A binder for this site on Anaphase-promoting complex subunit 10, from Macrostomum lignano, faces a mixed chemical problem. Greasy and aromatic side chains lie among polar ones, with acidic and basic residues in neighbouring loops, and covering the former must not leave the latter buried without partners. The binder here is a nanobody of 121 residues. All structures and binding outcomes below are computer predictions, not measurements.

Target sequence: MKLKAQPDYDTQRDEKEGRLRDVSDQAIWWLSSCKPGYGVQNLMSDSLATYWQSDGPQPHLVNIQFRRKTAVCSLCVYVDFKQDESYTPSKLAVKAGNHFQDLEEVESVELLEPSGWVVIDLRSGGRPRRAFILQLVVLANHQNGRDTHLRRIKVLSLAAGGGSGVGDSQQGGGASSLAIFDKIR

Starting nanobody: EVQLVESGGGLVQAGGFLRLSCELRGSTSSSDPVAWFRQAPGKEREFVAGMGVKSFYGEFVKGRFTISRDNAKSTVYLQMSSLKPEDTAIYFCARPGPYGGNPFTGEGAYWGRGTQVTVSS

Computed backbone of the complex, before any changes:
Amino acid sequence: MKLKAQPDYDTQRDEKEGRLRDVSDQAIWWLSSCKPGYGVQNLMSDSLATYWQSDGPQPHLVNIQFRRKTAVCSLCVYVDFKQDESYTPSKLAVKAGNHFQDLEEVESVELLEPSGWVVIDLRSGGRPRRAFILQLVVLANHQNGRDTHLRRIKVLSLAAGGGSGVGDSQQGGGASSLAIFDKIR
Amino acid sequence: EVQLVESGGGLVQAGGFLRLSCELRGSTSSSDPVAWFRQAPGKEREFVAGMGVKSFYGEFVKGRFTISRDNAKSTVYLQMSSLKPEDTAIYFCARPGPYGGNPFTGEGAYWGRGTQVTVSS
Repeated sequence: MKLKAQPDYDTQRDEKEGRLRDVSDQAIWWLSSCKPGYGVQNLMSDSLATYWQSDGPQPHLVNIQFRRKTAVCSLCVYVDFKQDESYTPSKLAVKAGNHFQDLEEVESVELLEPSGWVVIDLRSGGRPRRAFILQLVVLANHQNGRDTHLRRIKVLSLAAGGGSGVGDSQQGGGASSLAIFDKIR
Repeated sequence: EVQLVESGGGLVQAGGFLRLSCELRGSTSSSDPVAWFRQAPGKEREFVAGMGVKSFYGEFVKGRFTISRDNAKSTVYLQMSSLKPEDTAIYFCARPGPYGGNPFTGEGAYWGRGTQVTVSS
């Protein structure tokens, strides 16, 4: 699908209001390649001036491996064609699964000269998608660029039990939080 | 070519301390994940600690071990304290490969040769 970047998107609003949380810190991240000094820490930094730069063959991959099966709502990616030109992604795919052998493409995205946040909906039937692994695949860059830049990635999930306004919804309810069912499953 | 070299193992009494080192050769990324695993005789390897940008620990660790990284030396450390005889094992460091793997299980990893830790009662 074609998506537009949103330069003024406030990725923190739903977090501050207790509806969503960034679960990026619940996963181990690793990349198919990177130029030294331009690695995964730049993808998790709040600075939008730094970036990951690939340094290897296409497609370029961002692997996000959760320790526990995690319910995810969206993947937010910051790109900036105005600064990155031929390093800017033009085609992305998101794969999800429980093992690398069973990853399935769950979304495909085309971008035209994007500058800002690209918000990729990962929900299935309006519900958060449960997975152990997310893989962001950079399939193509603008202007036939070989290597890519991404400046920030957030993985947003529902705020469950631990800090949402629903966190005090009666702990005696066996049918209460999805987090409890996730741990059992 | 990627190579991981563990060191710092040895014999220690219960309650003691050790610091394990994993030197990463052929890697230049300061953010690549590294994990420690251990394997006792007759048991499967189990996850001890993992470090990418943030640290993760096995449930049995309960605050006794700390993983850290010195990027200038391309070395990842496992600081172990309050050691118990049940911590006796060969400790391995691992790094997932570029096309797949699971840093919590070691599937698809590049492995070191391991360093022996023996905790006497």

Numbering runs sequentially along each chain and follows no antibody scheme. In the starting model, the binder's CDR1 loop meets target Ile28, Trp30 and Val40. CDR2 reaches target Asp25 and Arg67, while CDR3 lies across strands carrying Ile28, Trp30 and Gln65. Each trial alters the working design, meaning the best so far, and is compared with it.

## Trial 1: Phe56Ala

Q: Would you keep the Phe56Ala variant or drop it?

A: Either way; predicted binding hardly shifts. The CDR2 phenylalanine rests against target Gln26, Ala27 and Ile28, whereas alanine only grazes target Arg67. Meanwhile, binder Tyr99 gains contact with target Ser32 and a backbone hydrogen bond to Gln135. The ring may be dispensable, or those gains may offset its loss. Phe56 stays.

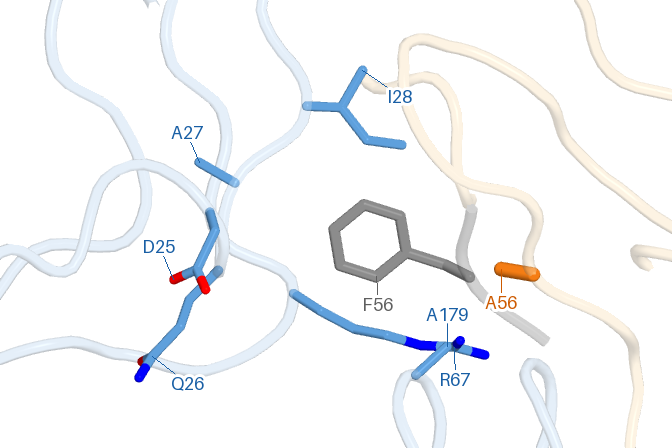
Phe56Ala near target Gln26, Ala27, Ile28 and Arg67, with the old side chain gray, the new one orange and target residues blue. These views use one predicted model apiece and draw its polar contacts as dashes; the text goes by what most predictions agree on, which may be fewer bonds.

## Trial 2: Asn102Tyr

Q: Does Asn102Tyr give this binder better affinity than the working design has?

A: No, poorer predicted affinity. The CDR3 asparagine lies against target Gln65. Tyrosine keeps that contact and also reaches Ile133, so the contacts alone do not explain the decline. A bulky ring may be awkward here, and Asn102 stays.

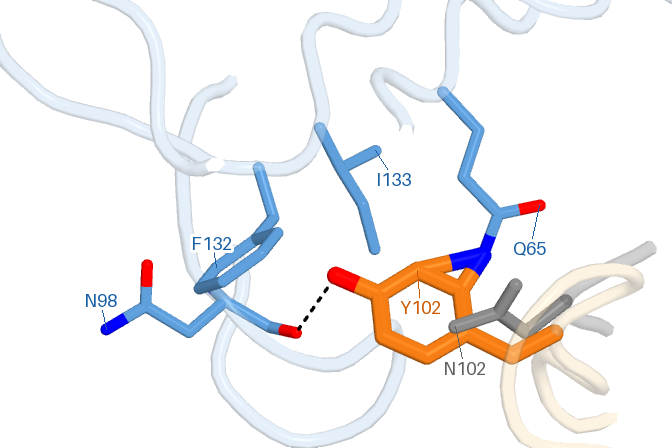
Asn102Tyr beside target Gln65 and Ile133.

## Trial 3: Lys54Leu

Q: In your opinion, does Lys54Leu push affinity up or down?

A: Down, and far down, in the prediction. Lys54 in CDR2 lies against target Asp25 and forms a salt bridge with it. With leucine, the binder has no reliably modelled position on the target. Leucine cannot pair with a carboxylate, which probably accounts for the loss, and the substitution is discarded.

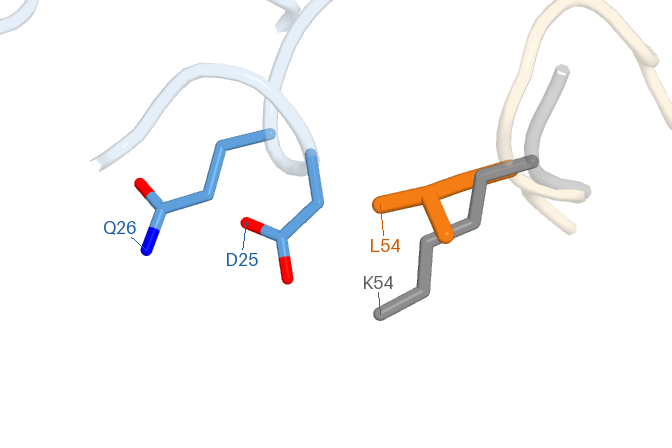
Lys54Leu near target Asp25 and Gln26, with the variant laid onto the earlier design's pose.

## Trial 4: Ser30Met

Q: Is the Ser30Met variant a stronger or weaker binder than the working design?

A: Neither; it is predicted to be about on par. At this CDR1 position, neither serine nor methionine makes lasting contact with the target, so the added hydrophobic surface has no evident partner. Binder Glu107 loses its hydrogen bond to target Gln101 at no apparent cost. Ser30 stays.

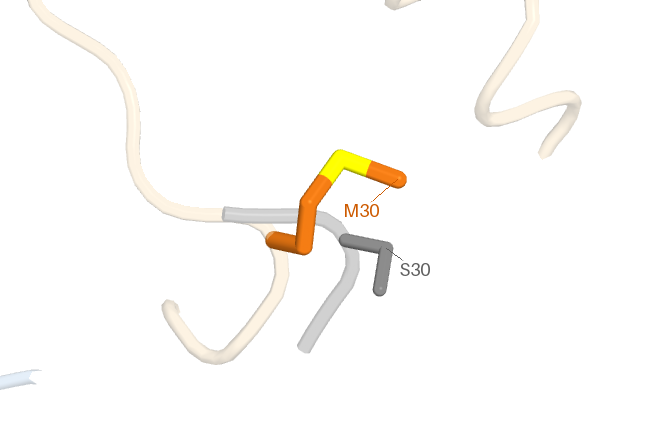
Ser30Met, with the old binder laid onto the new pose and no target residue close enough to draw.

## Trial 5: Asn102Asp

Q: Would Asn102Asp be a step backward for this binder?

A: No, a predicted step forward. Aspartate lies against target Gln65 just as asparagine does. Binder Tyr99 gains contact with target Ser32 and a backbone hydrogen bond to Gln135, while binder Glu107 loses its bond to target Gln101.

The same Tyr99 contacts appear with Phe56Ala without a net benefit, so they may not be the whole explanation. A compact carboxylate plausibly suits the glutamine amide better than either asparagine or tyrosine does. Asn102Asp enters the working design.

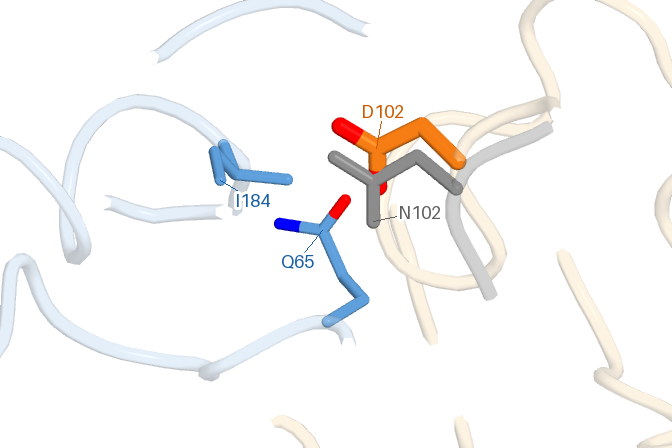
Asn102Asp with target Gln65 and Ile184.

## Trial 6: Pro103Leu

Q: Should the Pro103Leu variant be kept or dropped?

A: Drop it; predicted binding suffers. This CDR3 proline now touches target Ile28, Trp30 and Gln65. Leucine retains Ile28 and makes a backbone hydrogen bond to Gln65, but loses Trp30. Binder Tyr99 also gives up its Ser32 contact and Gln135 bond, although binder Val53 gains target Gln41. The new hydrogen bond seems too little to repay those losses.

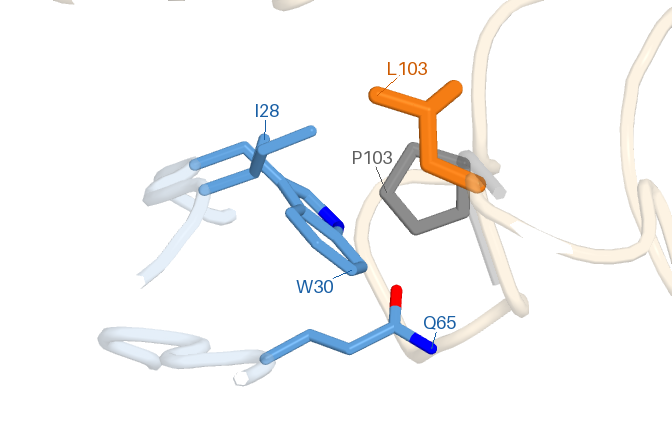
Pro103Leu among target Ile28, Trp30 and Gln65.

## Trial 7: Phe104Glu

Q: Does Phe104Glu improve on the affinity of the working design?

A: No, predicted affinity is far poorer. Phe104 in CDR3 nestles against target Ile28, Gln65, Phe66 and Arg67, and the glutamate variant finds no dependable pose. A nearby arginine might seem to invite an acid, but this spot probably needs the ring's broad nonpolar face, and burying a charge is costly. Phe104 stays.

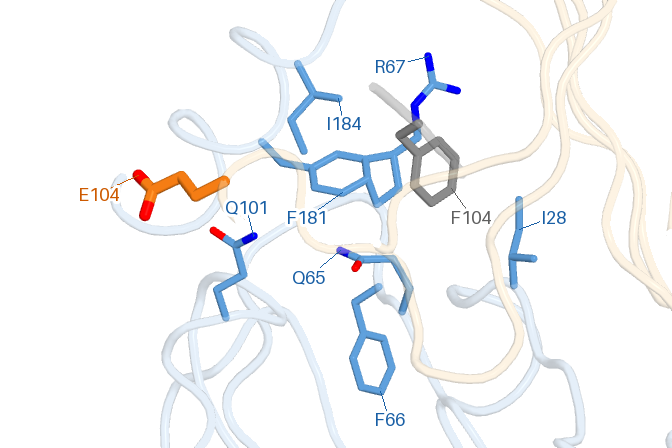
Phe104Glu near target Ile28, Gln65, Phe66 and Arg67, with the variant laid onto the earlier design's pose.

## Trial 8: Thr105Tyr

Q: Which way do you think Thr105Tyr moves affinity, up or down?

A: Down, according to the prediction. The CDR3 threonine just brushes Arg185 at the end of the target chain. Tyrosine brushes target Phe181 and Lys183 as well, but settles firmly against none of them. These faint contacts leave the decline unexplained, and Thr105 stays.

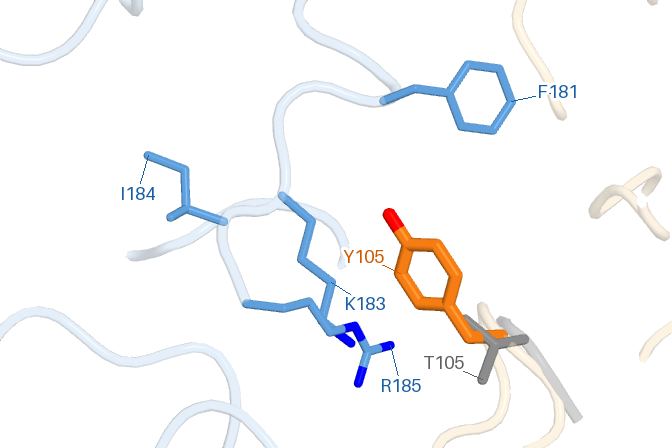
Thr105Tyr near target Phe181, Lys183 and Arg185.

## Trial 9: Gly97Glu

Q: Does Gly97Glu make a stronger or weaker binder than the working design?

A: Weaker, as modelled. Gly97 in CDR3 makes a backbone hydrogen bond to target Trp30, which glutamate preserves without adding a contact. Nearby, binder Tyr99 trades its backbone bond to target Gln135 for a bond to the backbone of Pro57. A side chain here may disturb the loop's shape, so glycine stays.

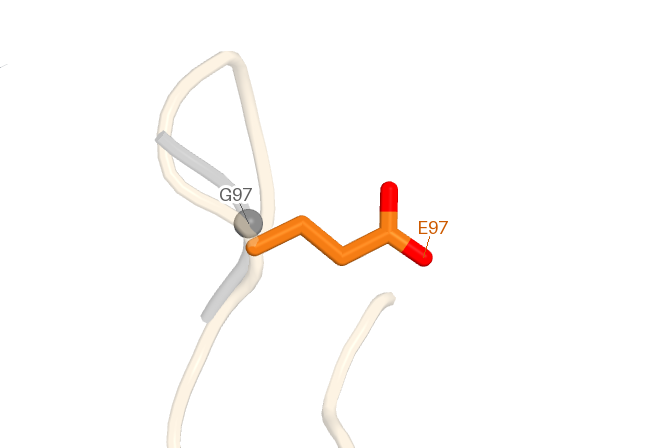
Gly97Glu, with no target residue close enough to draw.

## Trial 10: Pro33Met

Q: Would Pro33Met set this binder back?

A: Yes, predicted binding worsens. The CDR1 proline sits against target Ile28 and Trp30, while methionine keeps only Ile28. Binder Ser31 loses its hydrogen bond to the backbone of target Val40, and binder Tyr99 loses its Ser32 contact and Gln135 bond. Binder Val53 gains target Gln41 and binder Glu107 regains Gln101, apparently without compensating. The rigid proline probably both fits the tryptophan and steadies CDR1, and it stays.

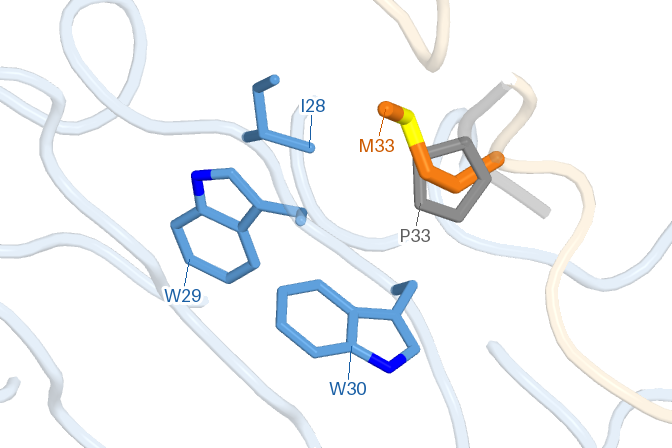
Pro33Met beside target Ile28, Trp29 and Trp30.

## Trial 11: Ser55Trp

Q: Would you hold on to the Ser55Trp variant or let it go?

A: Keep it; predicted binding improves. The CDR2 serine has no stable target contact, but tryptophan leans against target Asp25 and hydrogen bonds to its backbone. An indole suits such a spot because it offers both a broad face and a hydrogen bond donor.

The pose also moves. Binder Tyr57 gains target Ile28, Tyr99 bonds to the backbone of target Pro57, and Val53 exchanges target Met44 for Gln41. Binder Lys54 and Phe56 lose their packing with target Asp25 and Gln26, respectively. The benefit may therefore come partly from this rearrangement. Ser55Trp joins Asn102Asp in the working design.

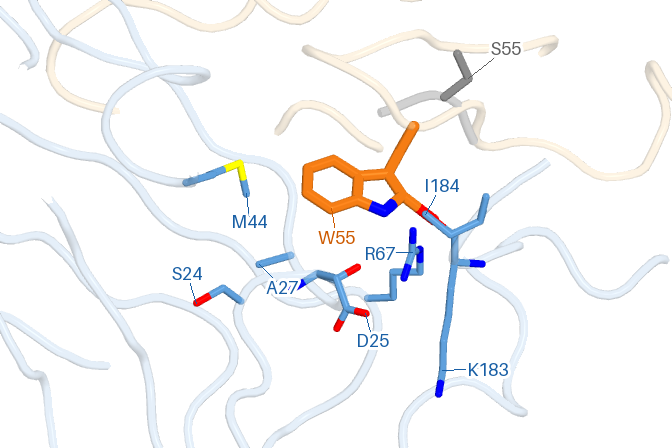
Ser55Trp near target Ser24, Asp25 and Ala27.

## Trial 12: Tyr99Glu

Q: Does Tyr99Glu bring better affinity than the working design has?

A: No, much poorer predicted affinity. Tyr99 in CDR3 now touches target Ser32, Pro59 and Leu61, hydrogen bonds to the backbone of Pro57, and uses its own backbone to bond to Gln135. Glutamate retains only Leu61 and the Gln135 bond.

As the pose shifts, binder Trp55 loses its Asp25 bond, Phe56 replaces Tyr57 against target Ile28, and Glu107 loses a bond to target His99. A charged side chain seems a poor replacement for a ring beside proline and leucine. Tyr99 stays.

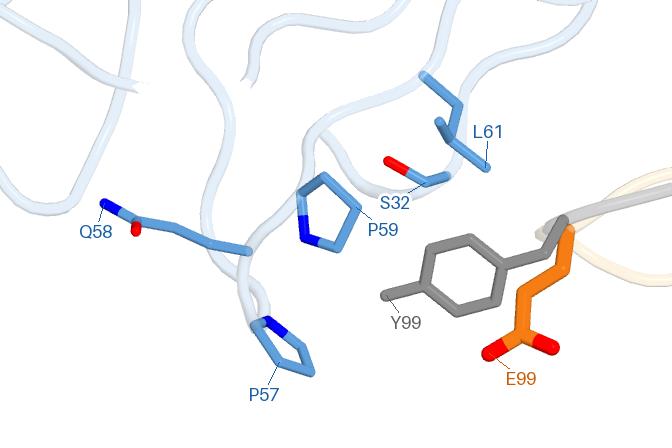
Tyr99Glu among target Ser32, Pro57, Pro59 and Leu61.

## Trial 13: Gly58Met

Q: What is your view of Gly58Met: does affinity go up or down?

A: Sharply down, in the prediction. This CDR2 glycine only skims target Ile180, and methionine only skims Phe181. The binder moves, however: Trp55 loses its bond to target Asp25, and Phe56 takes over target Ile28 from Tyr57. Glycine may provide room or a backbone shape that methionine cannot, and it stays.

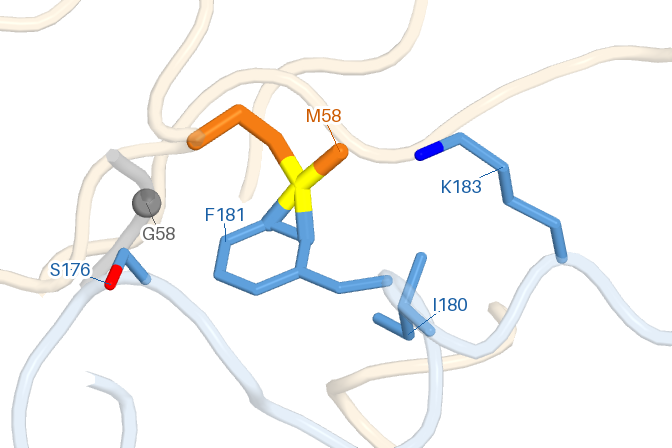
Gly58Met near target Ile180 and Phe181.

## Trial 14: Tyr99Ser

Q: Is the Tyr99Ser variant stronger or weaker than the working design?

A: Much weaker, by prediction. Serine keeps the backbone bond to target Gln135 but loses the tyrosine's contacts with Ser32, Pro57, Pro59 and Leu61, and the pose shifts. Since serine is neutral, charge is unlikely to be the only trouble with Tyr99Glu. Both results suggest that this patch needs the ring's size and reach, so Tyr99 stays.

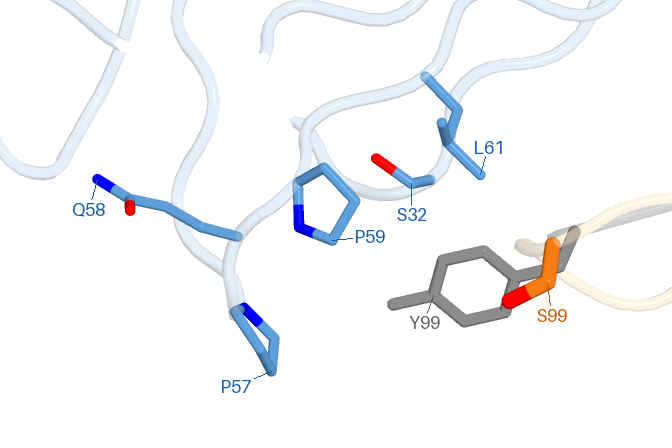
Tyr99Ser among target Ser32, Pro57, Pro59 and Leu61.

## Trial 15: Gly97Pro

Q: Would Gly97Pro be a step backward?

A: Yes, predicted binding worsens greatly. The backbone bond to target Trp30 survives, but the pose changes. Binder Trp55 loses its Asp25 bond, Phe56 replaces Tyr57 against target Ile28, and Val53 moves from target Gln41 to Met44. Together with Gly97Glu, this suggests that CDR3 relies on glycine's small size or backbone freedom. Gly97 stays.

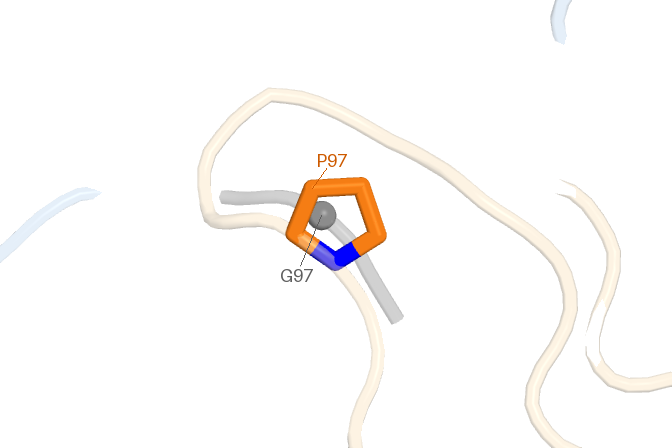
Gly97Pro, with no target residue close enough to draw.

## Trial 16: Pro103Phe

Q: Would you keep or drop the Pro103Phe variant?

A: Keep it; predicted binding improves. Proline touches target Ile28, Trp30 and Gln65. Phenylalanine covers both Ile28 and Trp30 and makes a backbone hydrogen bond to Gln65. Leucine, tried in an earlier working design, also makes that bond but misses Trp30, so reaching the tryptophan plausibly makes the difference.

The pose shifts, and binder Val53, Lys54 and Phe56 gain contact with target Met44, Asp25 and Ala27, respectively. Binder Trp55 loses its Asp25 bond, Tyr57 leaves target Ile28, and Glu107 loses its bond to target His99, so these are apparently not essential. Pro103Phe is carried forward.

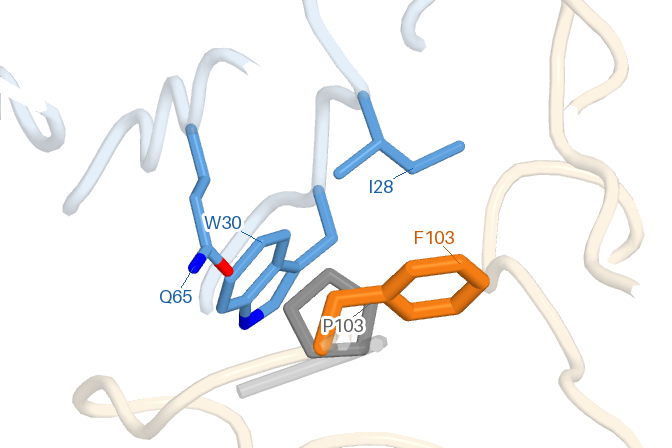
Pro103Phe among target Ile28, Trp30 and Gln65.

## What this target wants

The best design overall is Ser55Trp+Asn102Asp+Pro103Phe. It is predicted to bind far better than the starting nanobody, with a confidently modelled interface.

Final nanobody: EVQLVESGGGLVQAGGFLRLSCELRGSTSSSDPVAWFRQAPGKEREFVAGMGVKWFYGEFVKGRFTISRDNAKSTVYLQMSSLKPEDTAIYFCARPGPYGGDFFTGEGAYWGRGTQVTVSS

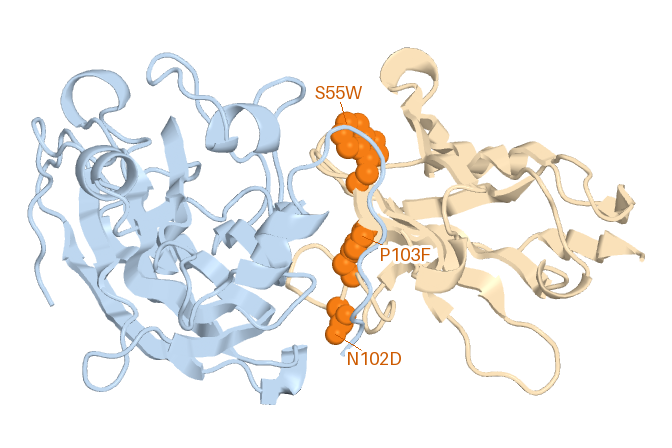
The whole final complex, with the target pale blue, the binder pale orange and the side chains that differ from the start as orange spheres.

The predictions favor rings over target Ile28 and Trp30, supplied by binder Pro33 and Phe103, with Phe104 extending from Ile28 to Gln65 and Arg67. They also favor tyrosine at binder position 99, against target Ser32 and Leu61. Around these rings, CDR3 makes backbone hydrogen bonds to target Trp30, Asn63, Gln65 and Gln135.

Among polar positions, the predictions favor lysine at binder position 54, beside target Asp25, and a compact aspartate at 102, which hydrogen bonds to target Gln65 in the final model. Tryptophan at binder position 55 helps when introduced, although its Asp25 bond does not persist. Positions 30 and 56 tolerate the substitutions tried.

The predictions argue against replacing binder Gly58 or Gly97, giving up the rings at 33, 99 or 104, or putting leucine at 54 or 103. Tyrosine is also disfavored at 102 and 105, where touching more target residues brings weaker predicted binding.